Designing a minibinder against an Aspergillus AA1-like domain-containing protein

The target is an AA1-like domain-containing protein from Aspergillus, possibly a single domain of it: MHLQATLAVGLSLLGLTLADTLKNTIEWKASDFAITCGSEDCNYNFNIVSTATGPSKFKTSCSGVPAEEDYTPCQGKGTEAKLQAVPGAATMFSLHIQHTWMEGEARYTAHGDANITDTQKSFTVPVTRVSGVV

The starting minibinder has 85 residues: NGVKRFKTIEEAKAYVKELFEEALELRRQGKPVRRIINIYLYPDGIHVYPIRNPDNSIDFEPKSFEEFQEAAEFSLELIPLFGQQ

In silico complex, binder last:
Amino acid sequence: MHLQATLAVGLSLLGLTLADTLKNTIEWKASDFAITCGSEDCNYNFNIVSTATGPSKFKTSCSGVPAEEDYTPCQGKGTEAKLQAVPGAATMFSLHIQHTWMEGEARYTAHGDANITDTQKSFTVPVTRVSGVV
Amino acid sequence: NGVKRFKTIEEAKAYVKELFEEALELRRQGKPVRRIINIYLYPDGIHVYPIRNPDNSIDFEPKSFEEFQEAAEFSLELIPLFGQQ
Repeated sequence: MHLQATLAVGLSLLGLTLADTLKNTIEWKASDFAITCGSEDCNYNFNIVSTATGPSKFKTSCSGVPAEEDYTPCQGKGTEAKLQAVPGAATMFSLHIQHTWMEGEARYTAHGDANITDTQKSFTVPVTRVSGVV
Repeated sequence: NGVKRFKTIEEAKAYVKELFEEALELRRQGKPVRRIINIYLYPDGIHVYPIRNPDNSIDFEPKSFEEFQEAAEFSLELIPLFGQQ
């Protein structure tokens, strides 16, 4: 009984918590994504928020023109976006986000990437890499 | 030293903080130490490795995302050297 009670709580927490812990990465949530084209240019816009807690948390709006190489600063400090058209797929884009913040004297930059379509209004941008320097 | 793996981001951040505090202490003592780390977030775990020479010298000071990314990729090529005697 004592061992099973401990194991039951532990198994339930370990099973669900292990899966959540292994998936408990920093994710950014994009919303209100739109790409609007005029006669000459397309412009994108979206809102994005970090699910992280602490100093890496951010909430901002990003807008710009699709670009192959360059990042465009978002409205808040420390966040930049790059939306690339996917060759051969007129409705698909690669979104790249980077966000920089300080924790004490250390500077961190997180990188997130997502493949999206022009009709997706909301999506997740997973963070796969964080770099730090002091 | 070499690459270390952790089950939680909290454990990885604690390790990174320890590495950075060591570098800051060495700088307070007058040594020109700079430390750069990468944290890779994989489904099977969190991989952390420092990017510094074994003698605490600094290879470079990245000034942009692209320079930092290039340094991280270069350091991945050196992982066997960091993890070897």

Nothing here is measured in a lab: the structures are predicted, and each effect is judged by how the model rates the interface.

Round 1 tries R35I + F65V, which is predicted to impair binding. Binder Arg35, in strand 2, makes a backbone hydrogen bond with target Val134, while binder Phe65, in helix 2, has no lasting target contact. The variant cannot be placed reliably on the target. Isoleucine could make the same backbone bond, so the contacts do not explain the loss, and the starting design remains the current lead.

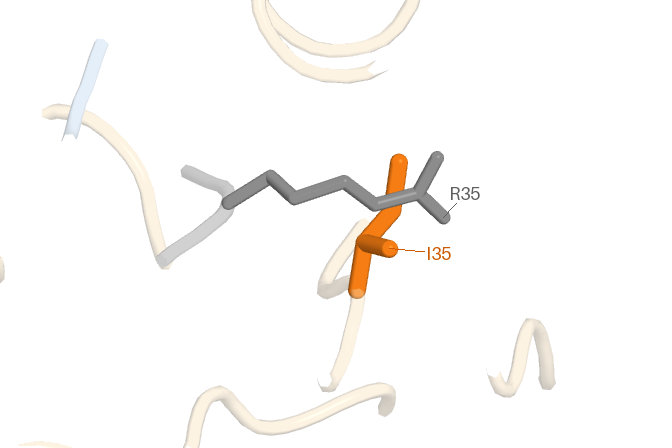
R35I on the earlier design's pose, with the old side chain gray and the new one orange; target residues, blue in other close-ups, are too distant to be drawn. In every panel, a dashed line is a polar contact in that particular model; some don't hold up in repeat predictions, and the text doesn't count them.

In round 2, I37H + I39M gives weaker predicted binding. Both isoleucines lie in the binder's strand 2, where Ile37 pairs its backbone with target Gly132 and Ile39 with target Val130, each also packing against its partner. No dependable binding mode emerges for the variant. A polar ring and a longer, flexible chain may fit poorly between closely paired strands.

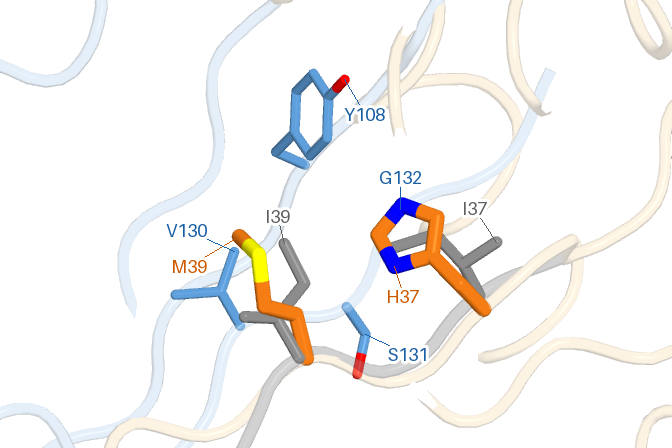
I37H + I39M overlaid on the earlier pose, with target Tyr108, Val130, Ser131 and Gly132.

Round 3, T8Y + V16Q + R27W + I39V, is predicted to impair binding. In the binder's helix 1, Val16 grazes target Tyr108, and Arg27 lies against target Val134 and hydrogen-bonds to its backbone. I39V shortens the side chain on target Val130, while binder Thr8 is a loop residue without a stable contact. The variant's placement is uncertain, and no single edit can be blamed.

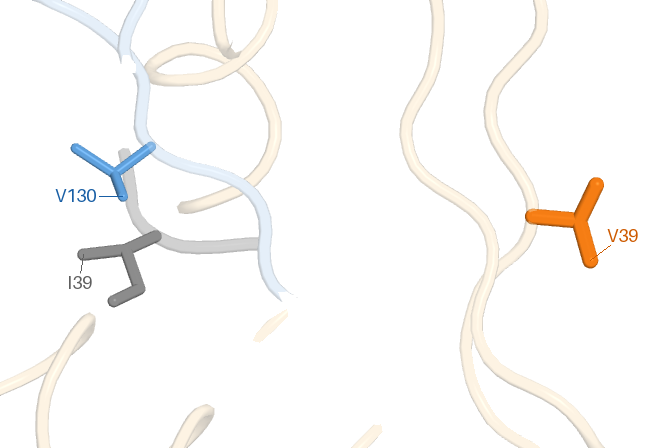
I39V beside target Val130, laid onto the earlier pose.

Round 4 brings R35Q + F65Y, and predicted binding is much stronger. Binder Gln35 keeps the backbone bond to target Val134, and binder Tyr65, like the phenylalanine before it, has no stable target contact. The binder shifts, however: its Lys7 gains a backbone hydrogen bond to target Asn24, and its Ile9 and Ile46 settle against that same residue. The salt bridge from binder Lys13 to target Glu103 is lost, as is the hydrogen bond from binder Asn38 to target Ser131. The gain plausibly comes from the new seating, though neither edit is isolated as its cause. Both are carried forward in the current lead.

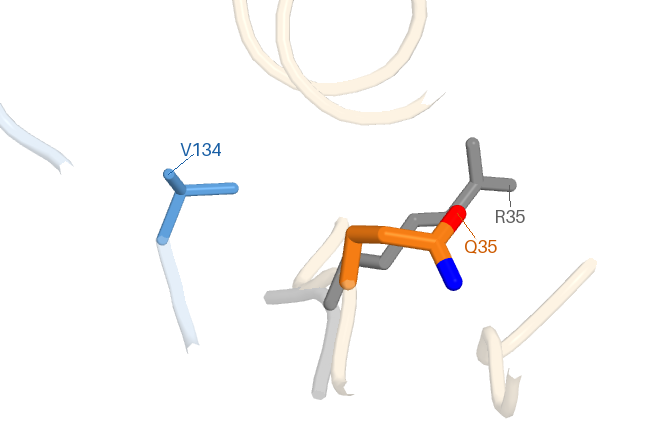
R35Q next to target Val134.

Round 5 tests K7L + I37T + Y40T + Y42H and is predicted to impair binding severely. In the current lead, loop residue Lys7 bonds to target Asn24, Ile37 rests on target Ser131 and Gly132, Tyr40 lies against target Arg129, and Tyr42 has no regular partner. The model finds no convincing complex for the variant. The two threonines may offer too little nonpolar surface along the strand.

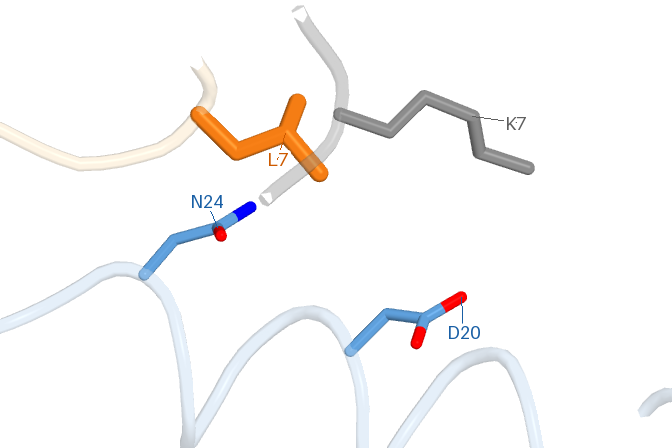
K7L on the earlier pose, with target Asp20 and Asn24.

With I37D + L76I in round 6, predicted binding is far weaker. Binder Leu76, in helix 2, holds no persistent contact, whereas binder Ile37 sits within the strand pairing. The new contacts are unresolved, but aspartate is a poor strand former and would be costly to shield from water beside target Gly132, making it the likelier cause.

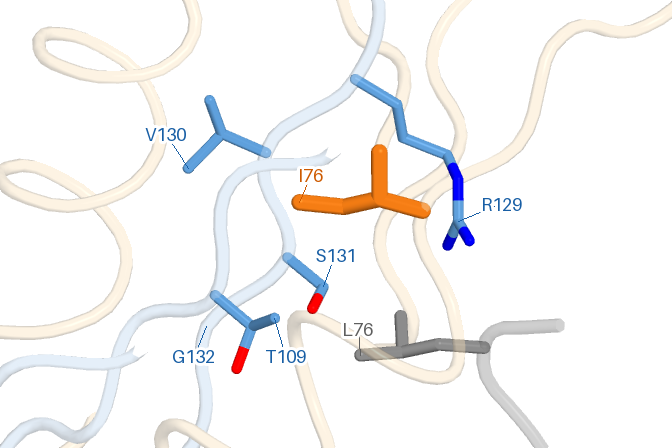
L76I superposed on the earlier pose, with target Thr109 and Arg129 through Gly132.

Round 7 combines Q35M + I37L + L41M + A72Q, which is predicted to impair binding greatly. Three edits fall in the binder's pairing strand, including Leu41, which bonds to the backbone of target Thr128 and nestles against target Ile26, Val127 and Thr128. Binder Ala72, in helix 2, has no stable contact. The variant docks unreliably even though the new strand residues are all hydrophobic, suggesting that shape matters too.

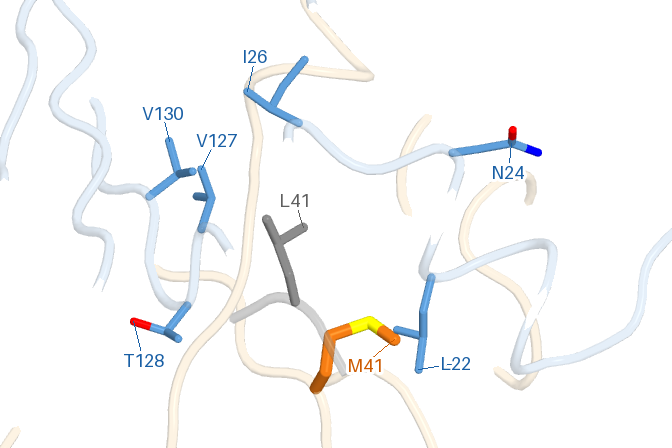
L41M among target Leu22, Asn24, Ile26, Val127, Thr128 and Val130.

Round 8, I9M + R27M + N38Q + Q69E, leaves predicted binding much weaker. Binder Ile9, in helix 1, packs against target Asn24 and Ile26. The binder's Arg27 and Asn38 only brush the target, and its Gln69, in helix 2, makes no lasting contact. Losing the compact isoleucine may matter, but without a trustworthy structure for the variant this is a guess.

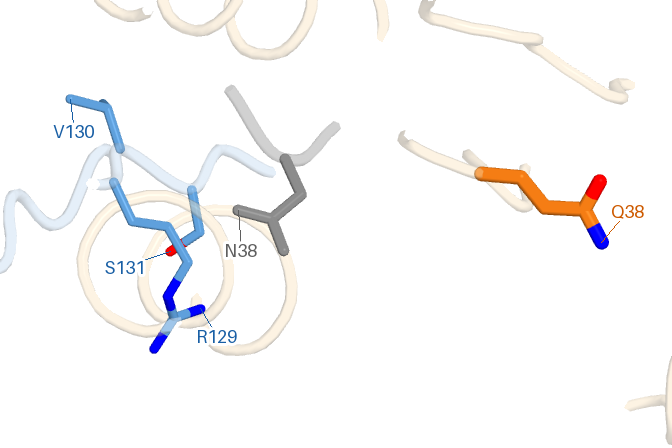
N38Q on the earlier pose, facing target Arg129, Val130 and Ser131.

In round 9, K7N + Q69W is predicted to impair binding sharply. Binder Asn7 does not keep the backbone hydrogen bond that lysine made with target Asn24, and binder Trp69 finds no steady partner. The binder moves, and its Ile9 comes off target Ile26. This suggests that the hold on this target loop matters, and that a side-chain edit can cost even a backbone bond.

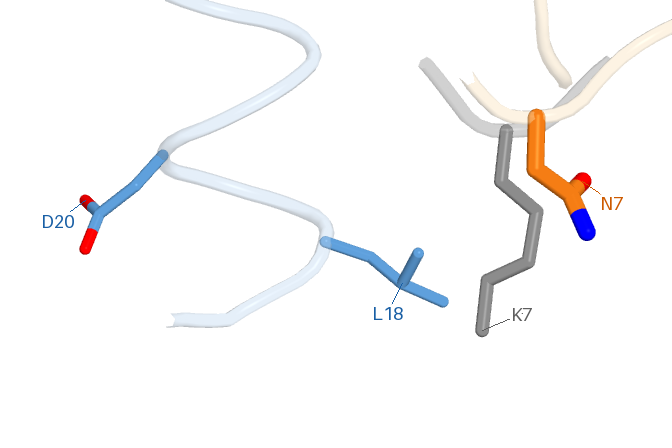
K7N with target Leu18 and Asp20.

Round 10 makes I37T + Y40K + Y65I + Q69M, and predicted binding falls a long way. Neither edited position in the binder's helix 2 has a stable contact, and the variant has no well-defined placement. In the strand, threonine would put a hydroxyl near target Gly132, while lysine would replace the ring lying on target Arg129 with a like charge. Either could be unfavorable.

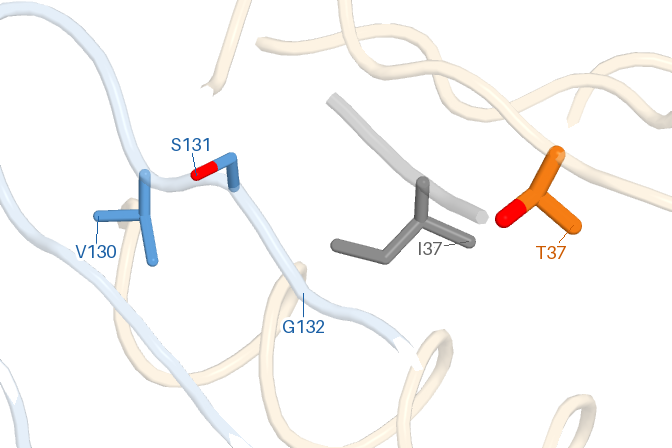
I37T laid over the earlier pose, with target Val130, Ser131 and Gly132.

For round 11, Q35M + I36V + Y49L + E73D, predicted binding is far weaker. Binder Gln35 pairs with target Val134 and binder Ile36 packs against target Val133, while the binder's Tyr49 (strand 3) and Glu73 (helix 2) lack regular contacts. The variant cannot be positioned with confidence, and the old contacts do not identify a cause.

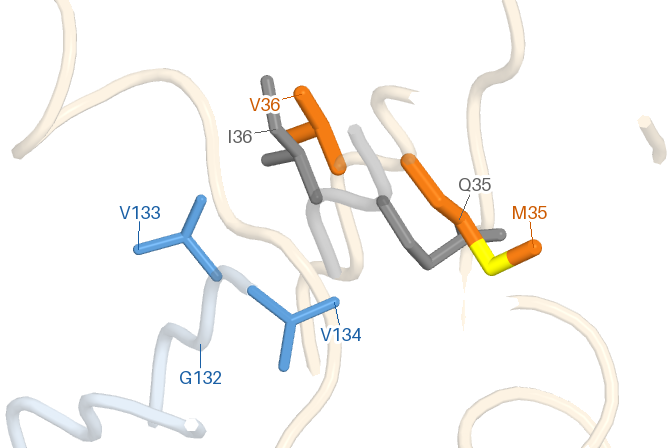
Q35M + I36V on the earlier pose, alongside target Gly132, Val133 and Val134.

Round 12 introduces T8L + Q35W, a pair predicted to impair binding heavily. Binder Thr8 only skims target Asn24, and binder Gln35 meets target Val134 through its backbone. The new contacts are uncertain. Isoleucine, methionine and tryptophan at binder position 35 all appear in losing variants, so a polar residue may suit it better, although none is tested alone.

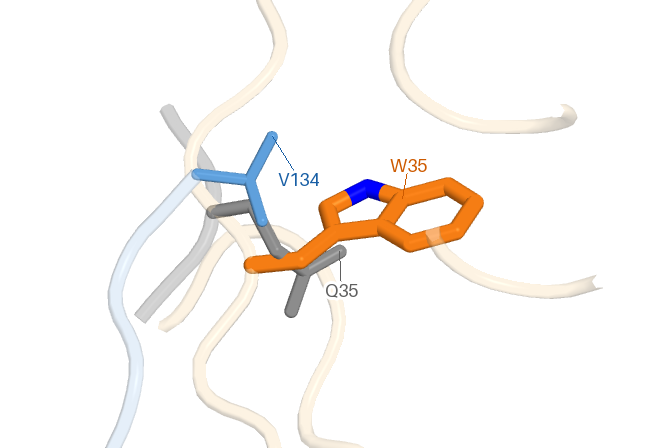
Q35W near target Val134.

K7Q + I9T, in round 13, makes predicted binding much weaker. Both original binder residues engage target Asn24, and Ile9 also covers target Ile26. The modelled complex is unreliable, but a smaller, polar threonine would plausibly cover that hydrophobic side chain less well.

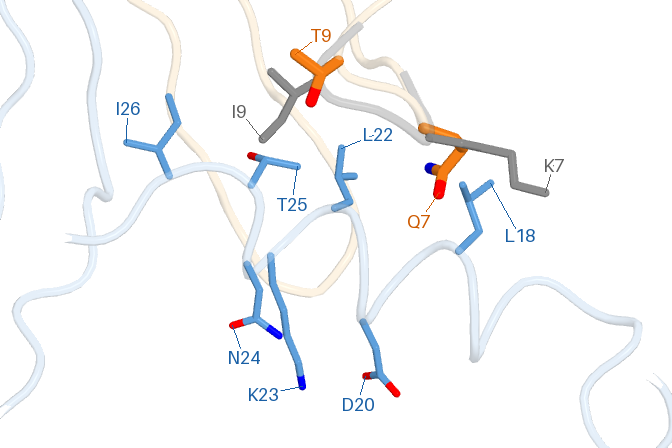
K7Q + I9T with nearby target residues, including Lys23, Asn24, Thr25 and Ile26.

Round 14 tries L24K + R27W + L41Y + E77W and is predicted to impair binding greatly. The binder's helix 1 residues Leu24 and Arg27 touch the target only lightly, and its Glu77, in helix 2, has no stable contact. No clear binding mode results. Tyrosine may be too bulky for the space binder Leu41 fills by target Ile26 and Val127.

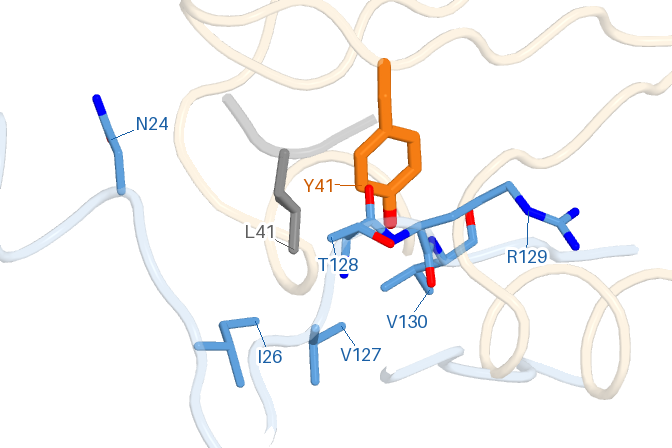
L41Y on the earlier pose, among target Asn24, Ile26 and Val127 through Val130.

In round 15, R27W + R34I gives far weaker predicted binding. Both binder arginines, one in helix 1 and one in the loop before strand 2, graze Val134, the last residue of the target chain shown. Removing two positive charges near that chain end might hurt, but the variant's position is unresolved and such light contacts explain little.

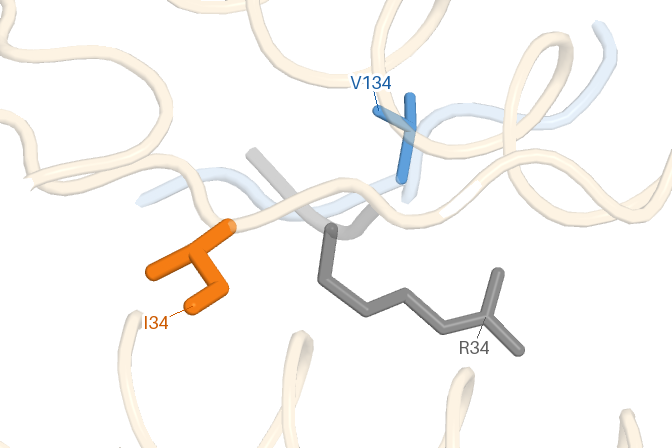
R34I overlaid on the earlier pose, by target Val134.

Round 16, R5E + Q35M + N38D + I39L, is predicted to impair binding severely. Binder Arg5, in strand 1, has no lasting contact, binder Asn38 brushes target Arg129 through Ser131, and binder Gln35 and Ile39 pair with the target backbone. The variant docks without confidence. Leucine branches farther from the backbone than isoleucine and may fit target Val130 less well, though the other edits could be responsible.

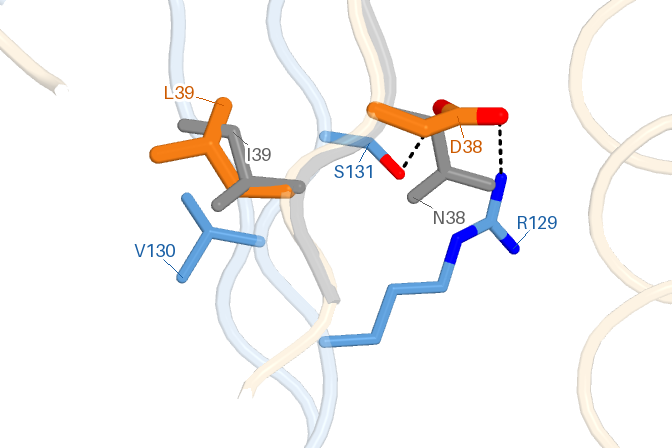
N38D + I39L opposite target Arg129, Val130 and Ser131.

With I39Y + Y40W in round 17, predicted binding drops steeply. These binder positions pack against target Val130 and Arg129, respectively. The new arrangement is uncertain, but larger rings may crowd the paired strands. Methionine, valine, leucine and tyrosine at binder position 39 all accompany losses, hinting at a preference for isoleucine's particular shape.

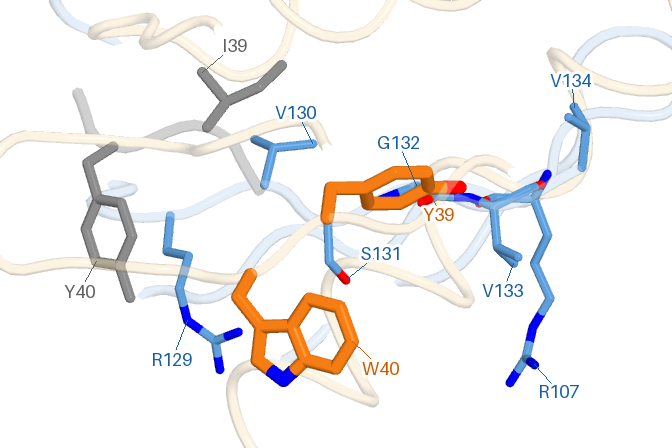
I39Y + Y40W on the earlier pose, with target Arg107 and Arg129 through Val134.

Round 18 tests I36V + I37V + L78K + L81F, which is predicted to improve binding. Binder Val36 still rests on target Val133, and binder Val37 keeps its backbone bond and packing with target Gly132 but no longer packs against target Ser131. Binder loop positions 78 and 81 have no stable contact before or after. The binder shifts, restoring its Lys13 salt bridge to target Glu103 and bringing its Leu24 onto target Val134 and its Arg34 onto target Val133. The valines keep a strand-favoring branched shape with less bulk, which may ease the fit. I36V also appears in the losing round 11, so its own effect is unclear. All four edits enter the current lead.

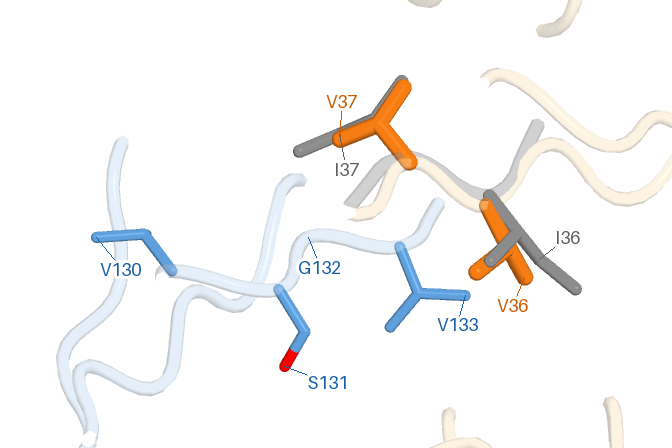
I36V + I37V with target Val130, Ser131, Gly132 and Val133.

In round 19, V37I + F68K yields weaker predicted binding. Binder Ile37 keeps the bond to target Gly132 and regains packing on target Ser131 as the pose shifts, while binder position 68, in helix 2, has no steady contact either way. The result fits a preference for valine at 37, but losing the phenylalanine could also disturb the binder's own fold. Neither edit is kept.

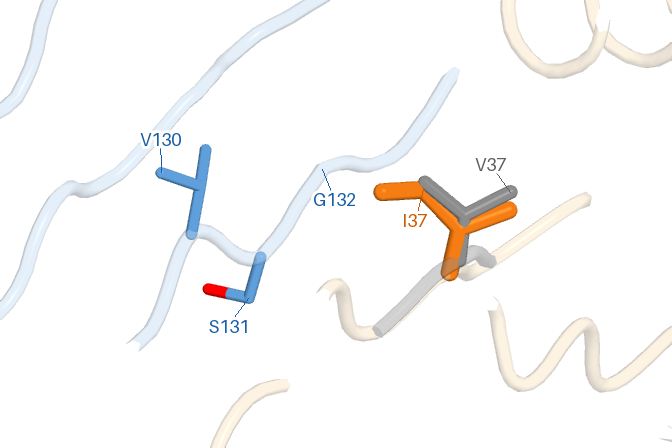
V37I beside target Val130, Ser131 and Gly132.

The best design comes from round 18 and carries R35Q + I36V + I37V + F65Y + L78K + L81F. Its interface is modelled with confidence, and its predicted binding is much stronger than the starting design's.

Its sequence is: NGVKRFKTIEEAKAYVKELFEEALELRRQGKPVRQVVNIYLYPDGIHVYPIRNPDNSIDFEPKSYEEFQEAAEFSLEKIPFFGQQ

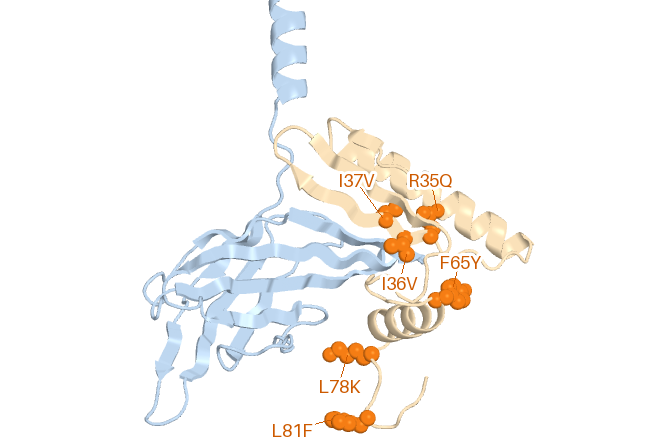
The whole final complex, with the target pale blue, the binder pale orange and side chains that differ from the start as orange spheres.

The predictions favor a binder strand whose positions 35, 37, 39 and 41 pair backbones with target Val134, Gly132, Val130 and Thr128. The preferred binder side chains are polar glutamine at 35, small branched valines at 36 and 37, isoleucine at 39, tyrosine at 40 against target Arg129, and leucine at 41. At one end of the strand, binder Lys7, Ile9 and Ile46 hold the target loop around Asn24. Alongside it, helix 1 supplies Lys13 to pair with target Glu103, and hydrophobic Val16, Phe20 and Leu24 to cover the surface around target Tyr108 and Val134.

The predictions disfavor polar or charged residues at binder position 37, large aromatics at 35, 39 or 41, and replacing binder Lys7, Ile9 or Arg27. Because every round changes several residues together, these preferences are inferences from combinations, and positions without direct contacts, such as binder Tyr65, may contribute too.